Our starting design was a nanobody of 123 residues, directed at a DUF3263 domain-containing protein from Ilumatobacteraceae.

The target sequence: MLSERHAAMLDFERSWWSNEEPRDQVVRARFQCSPEEYHAELAAVLADPDALGHDPLVVRRLKRLRLRARKLRIDRDATAGSGDTGPA

The starting nanobody: QVQLVESGGGLVQAGGSLRLSCAASGSILLILKMGWYRQAPGKERELVAAINIDGITKYADSVKGRFTISRDNAKNTVYLQMNSLKPEDTAVYYCNFDALTSVPGGIYVRDYWGKGTPVTVSS

Predicted starting complex, target first:
């Protein structure tokens, strides 16, 4: 079962767009952690199978955005010459 | 690393217009939100306008109909067109990006802030 804290994190992610305060300020005040710590914990929440049951729309959206960012990172690393694409 | 570079602030008479811009330089993977906040002396920082990754906008009630936020995704740039300016709009304006960023250990949401650009609207 998802903890109250982890459920509150998903509820925040669902509504944060409509929040007038900056995201970093809300994370520090509401969750008492740094933005980096919050994001690492959010990644753990998304890996929890109970998260999908709590809010399937926000979980699927966040997973899609993280996947999209991973693909962009892979493309960036490939153009930086880390593979066999350099001079032949 | 990532820098936000603001331009377009200054002194203008009431009723006038200014256009602010803010461009991100450096390595950003995916921008989730771009926005403008402002802070007048003795007041709390407040949201002025925001635009999300889907192009949906939000405005403070005090600026609706006068200000327009827009973005250029190819340039990682956000704009704020400020029309019908009032003395009450006098503040330092800050741009803010929320973005997924690659760091050691993973991909994290990072918040980036500009240094602020002063806007003064004289009566």
């Amino acid at each position: 079962m998802l903890s109250e804290r982890h459920a509150a994190m998903l509820d925040f992610e669902r509504s944060w767009w409509s929040n007038e305060e900056p995201r970093d300020q809300v994370v520090r005040a509401r969750f008492q952690c740094s933005p980096e710590e919050y994001h690492a914990e959010l990644a753990a929440v998304l890996a929890d199978p109970d998260a999908l049951g709590h809010d399937p729309l926000v979980v699927r959206r966040l997973k899609r955005l993280r996947l999209r960012a991973r693909k962009l990172r892979i493309d960036r690393d490939a153009t930086a010459g880390s593979g066999d694409t350099g001079p032949a | 690393q990532v820098q936000l570079v603001e331009s377009g602030g200054g002194l203008v008479q009431a009723g006038g217009s200014l256009r602010l811009s803010c461009a991100a330089s450096g390595s950003i993977l995916l921008i989730l939100k771009m926005g403008w906040y402002r802070q007048a002396p003795g007041k709390e920082r407040e949201l002025v306008a925001a635009i999300n990754i889907d192009g949906i906008t939000k405005y403070a009630d005090s600026v609706k109909g006068r200000f327009t936020i827009s973005r250029d995704n190819a340039k990682n740039t956000v704009y704020l067109q400020m029309n019908s300016l009032k003395p009450e709009d006098t503040a330092v304006y800050y741009c803010n990006f929320d973005a997924l960023t690659s760091v050691p250990g993973g991909i994290y949401v990072r918040d980036y802030w500009g240094k602020g650009t002063p806007v003064t609207v004289s009566s």

Every structure and outcome here was computed, and none was confirmed by experiment. Residues are numbered sequentially along each chain, rather than by an antibody scheme.

Let's see how it sat. The binder's CDR1 laid L29, L30 and L32 along a helical stretch of the target from L65 to R73. CDR2 gathered around the target's W17, and framework residues covered the target's loop at E20 and P22. CDR3 reached from the target's R23, D24, E36 and H39 across to A69 and R73. Each trial made one swap in the best design so far, which we'll call the parent.

## Trial 1: V109→L

Introduced into the starting design, V109→L produced a predicted gain in binding. In CDR3, valine had rested against the target's R23 and H39. Leucine kept the R23 contact and a backbone hydrogen bond to H39, but no longer nestled against that histidine. Next door, the binder's R110 gained a salt bridge to the target's D24, while D111 lost a hydrogen bond there. Perhaps removing valine's branch near the backbone let the loop settle. This became the parent.

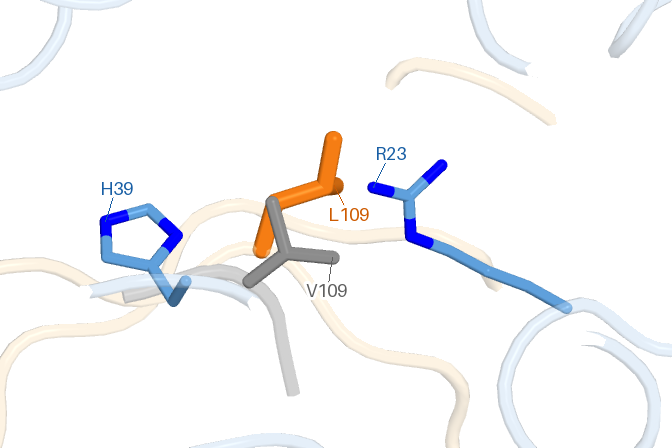
V109→L beside the target's R23 and H39, with the old side chain gray, the new one orange and target residues blue. Throughout, dashed lines are the polar contacts of just the one model drawn; the text goes by what most predictions agree on, which may be fewer bonds.

## Trial 2: L30→H

Should L30→H be adopted, the prediction said, the target would be held far more weakly. This CDR1 leucine had lain against the target's R68 and L72, whereas histidine only grazed them and L65. The binder's K58 also lost its hold on the target's W17. A leucine and an arginine's hydrocarbon stem make a greasy surface, which probably suited a polar ring poorly. We kept L30.

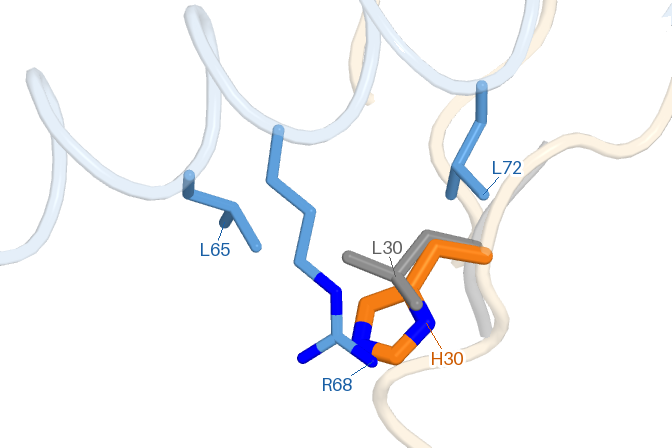
L30→H with the target's L65, R68 and L72.

## Trial 3: L109→G

The L109→G variant was predicted to be about as good a binder as the parent. Glycine gave up the contact with the target's R23 but kept the backbone bond to H39, and the binder's D98 gained a salt bridge to R23. So leucine's bulk looked dispensable, consistent with the earlier gain coming from removing valine. L109 stayed.

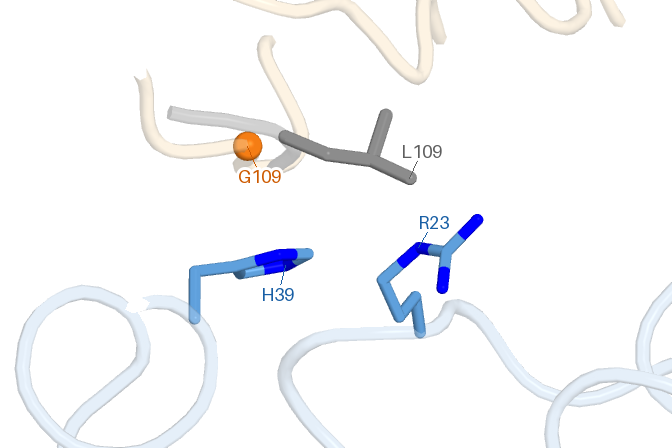
L109→G with the target's R23 and H39.

## Trial 4: T57→Y

In the model, T57→Y left the binder about as potent as the parent. Threonine and tyrosine alike only brushed the target's W17, so the larger ring found no new surface from this CDR2 position. The parent stood.

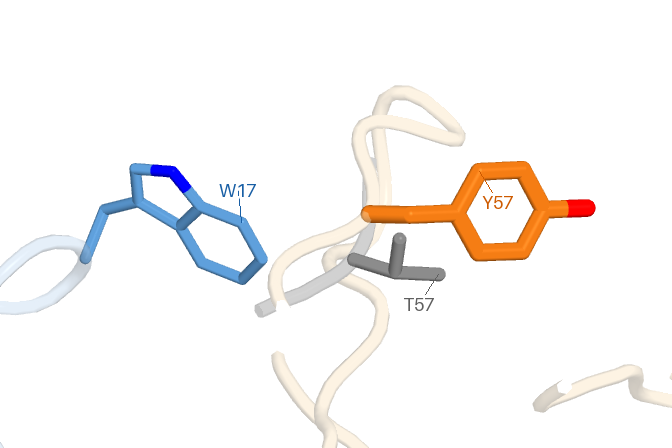
T57→Y near the target's W17.

## Trial 5: R110→Y

Given R110→Y, the binder was expected to bind essentially no differently. This CDR3 arginine had formed salt bridges with the target's D24 and E36 and leaned on P35. Tyrosine lay against P35 and E36 and hydrogen-bonded to E36, while the binder's L109 lost its backbone bond to H39. Apparently a neutral ring with a hydroxyl could stand in for the charge. We kept R110.

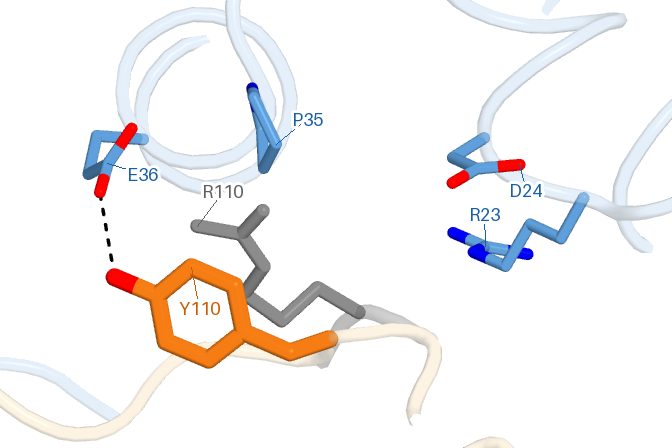
R110→Y among the target's R23, D24, P35 and E36.

## Trial 6: L100→F

When L100→F was introduced into the parent, predicted binding improved. From CDR3, leucine had touched the target's L65 and A69, and phenylalanine held both while also reaching R66. Elsewhere, the binder's D98 gained a salt bridge to R23, and I107 slipped off A69 and R73. Alanine's small side chain leaves room on a helix face, and the broader ring plausibly filled it better. The new parent carried V109→L/L100→F.

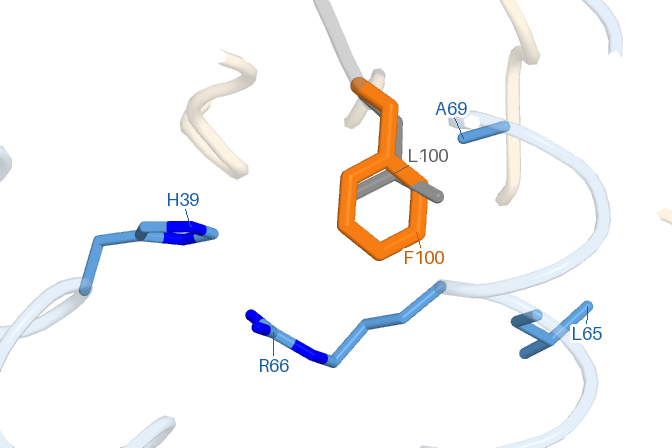
L100→F with the target's H39, L65, R66 and A69.

## Trial 7: L32→F

Introduced into this parent, L32→F produced a loss in computed binding. The CDR1 leucine sat against the target's W16 and L65, and so did phenylalanine. The binder even regained contacts through D54 and I107, so the contacts did not explain the loss. Possibly the rigid ring fitted that space less comfortably. L32 stayed.

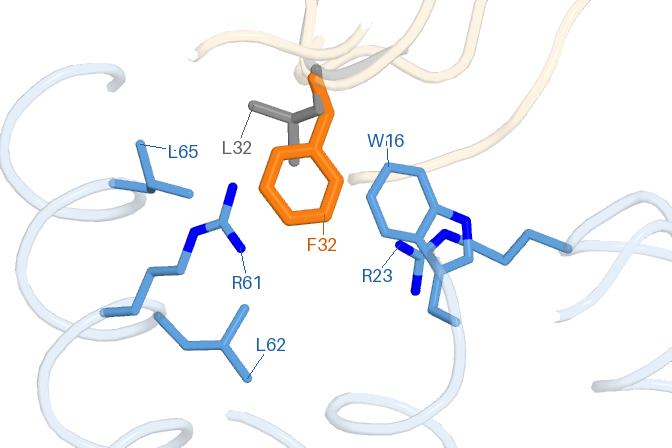
L32→F with the target's W16, R23, R61, L62 and L65.

## Trial 8: D98→G

With D98→G adopted, the target was predicted to be held more tightly. This CDR3 aspartate had pressed against the target's W16 and R23, with a hydrogen bond to the first and a salt bridge to the second. Glycine scarcely reached W16. Other contacts shifted both ways: among the gains, the binder's L47 bonded to the target's E20, I56 met W17 and D54 paired with R61, while Y37, V103 and L109 lost hydrogen bonds.

Why might giving up a salt bridge help? Burying a carboxylate means stripping away its water, and removing the side chain may also have relieved crowding. The parent now carried V109→L/L100→F/D98→G.

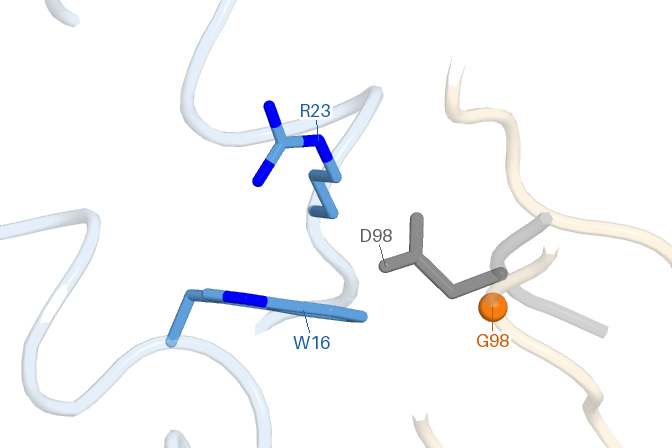
D98→G beside the target's W16 and R23.

## Trial 9: D54→T

The D54→T variant was, by prediction, about as good a binder as the parent. The CDR2 aspartate's salt bridge to the target's R61 disappeared, and threonine found no lasting partner. That bridge seemed to contribute little, as is common when water competes for both charges. We kept D54.

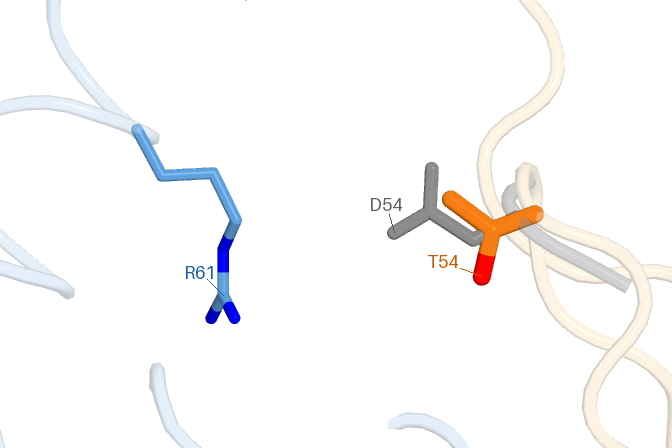
D54→T near the target's R61.

## Trial 10: D54→E

D54→E rendered the modelled binder about equally potent. The longer glutamate preserved the salt bridge to the target's R61, and elsewhere a hydrogen bond to the target's R76 passed from the binder's I28 to S102. Neither length nor charge appeared to matter much at position 54, and the parent stood.

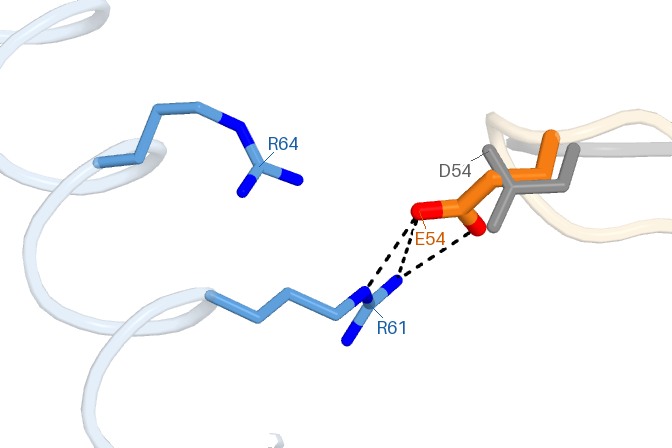
D54→E with the target's R61 and R64.

## Trial 11: G98→W

Given G98→W, the binder was expected to bind worse. Tryptophan filled the space glycine had left, lying against the target's W16 and R23. Despite some gains elsewhere, the binder's L47 lost its bond to E20, R110 left P35 and D111 left P22. Both an acid and a large aromatic had now fared worse than glycine, suggesting that a side chain here got in the way. G98 stayed.

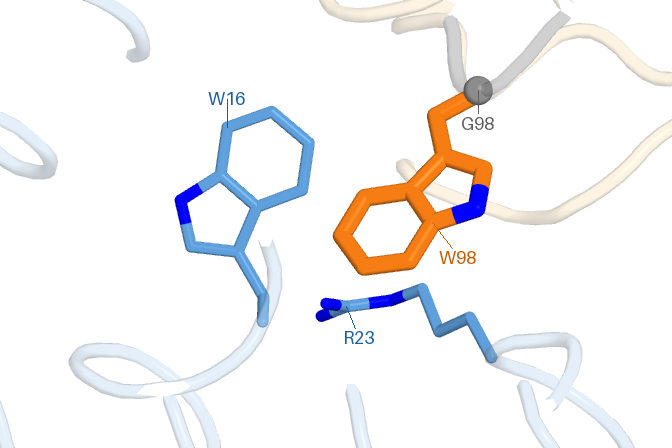
G98→W beside the target's W16 and R23.

## Trial 12: V103→T

When V103→T was introduced, predicted binding was essentially unchanged. This CDR3 valine had no persistent contact, and the similarly shaped threonine merely skimmed the target's R73. The added hydroxyl apparently had little to work with, so we kept valine.

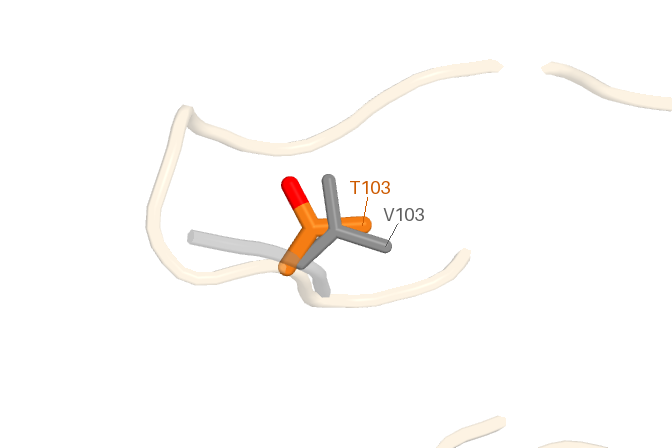
V103→T, with no target residue close enough to be drawn.

## Trial 13: N52→I

Introduced into the parent, N52→I produced a large predicted loss in binding. Both side chains touched the target's W17 from CDR2. With isoleucine, though, the binder's I56 lost W17, L47 lost its bond to E20, and D111 lost P22. Asparagine may have supported the loop's shape in a way a branched hydrocarbon could not, although that is an inference. N52 stayed.

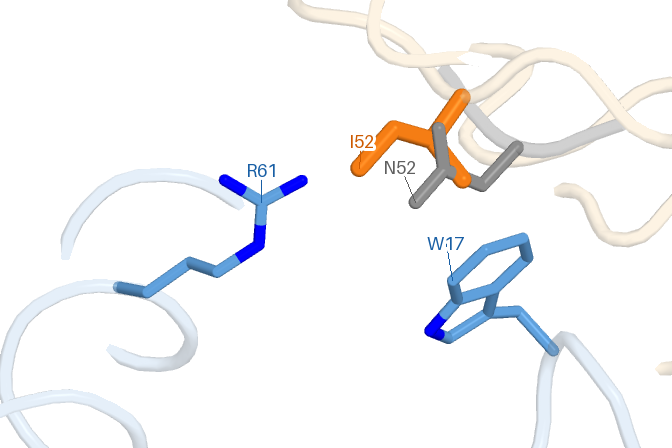
N52→I with the target's W17 and R61.

## Trial 14: L32→W

Should L32→W be adopted, the model indicated, the target would be held far more weakly. Leucine had touched both the target's W16 and L65, but tryptophan kept only W16. The binder's I28 also lost its bond to R76, and R110 let go of D24 and P35. With phenylalanine worse and tryptophan much worse, this space looked too tight for aromatic rings. We kept leucine.

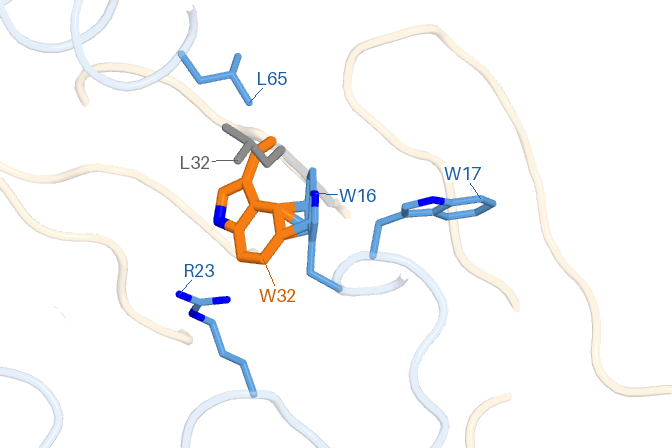
L32→W with the target's W16, W17, R23 and L65.

## Trial 15: Y108→W

The Y108→W variant was computed to be about as good a binder as the parent. In CDR3, tyrosine had rested on the target's E36 and H39, and tryptophan retained only E36. The binder's V103 gained a backbone bond to R73, perhaps offsetting that loss. Y108 stayed.

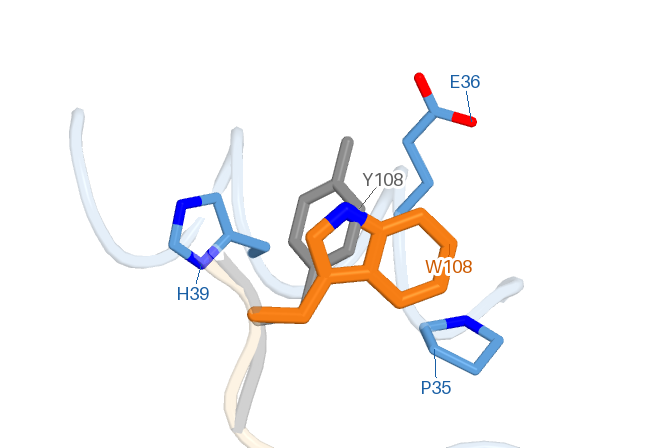
Y108→W with the target's P35, E36 and H39.

## Trial 16: S27→G

S27→G left the binder about as potent as the parent in the prediction. Serine and glycine both made only glancing contact with the target's R76, so this CDR1 hydroxyl seemed to add little. The parent stood.

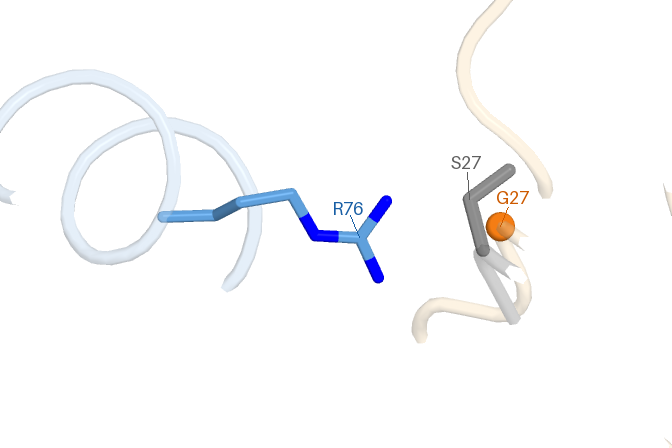
S27→G near the target's R76.

## Trial 17: K58→Y

Given K58→Y, the binder was expected to bind much as before. Tyrosine covered the target's W17 and S18 from CDR2, just as lysine had, and the binder's L47 gained contact with S18. A lysine stem and an aromatic ring apparently served equally well. We kept K58.

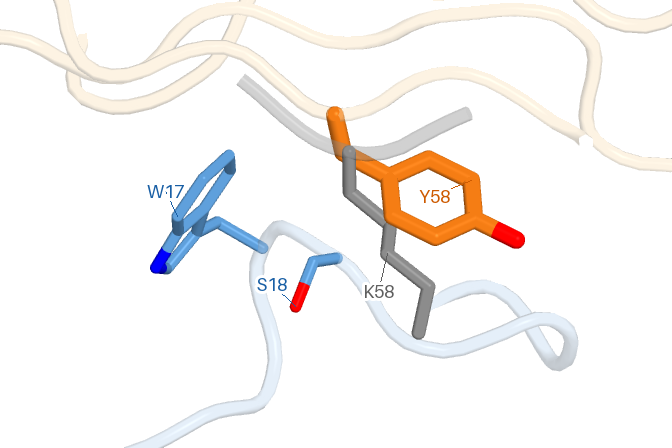
K58→Y with the target's W17 and S18.

## What this target wants

The best design carried V109→L/L100→F/D98→G, all in CDR3. It was predicted to bind far better than the start, with a confidently modelled interface.

Its sequence: QVQLVESGGGLVQAGGSLRLSCAASGSILLILKMGWYRQAPGKERELVAAINIDGITKYADSVKGRFTISRDNAKNTVYLQMNSLKPEDTAVYYCNFGAFTSVPGGIYLRDYWGKGTPVTVSS

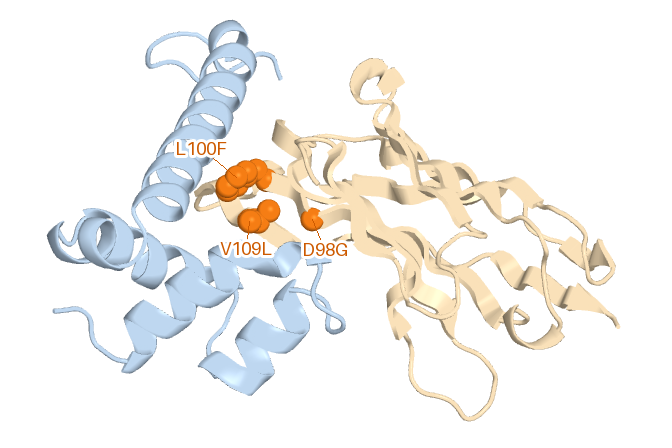
The whole final complex, with the target pale blue, the binder pale orange and the side chains that differ from the start as orange spheres.

So what did the predictions favor? They favored well-fitted nonpolar side chains along the target's helix from L65 to L72: leucine at binder position 30, leucine at 32 where that helix met W16, and phenylalanine at 100. Against the target's W17, they favored keeping asparagine at 52. Opposite W16 and R23, they favored glycine at 98, with leucine or glycine rather than valine at 109. The binder's L29, I107, D111 and framework residues also contacted the target, but went untested.

Binder positions 27, 54, 57, 58, 103, 108 and 110 tolerated the swaps tried, even those that removed salt bridges. The choices to avoid were histidine at 30, aromatic rings at 32, isoleucine at 52, and aspartate or tryptophan at 98. For all the charge on this target, predicted binding seemed to depend more on fit than on pairing those charges.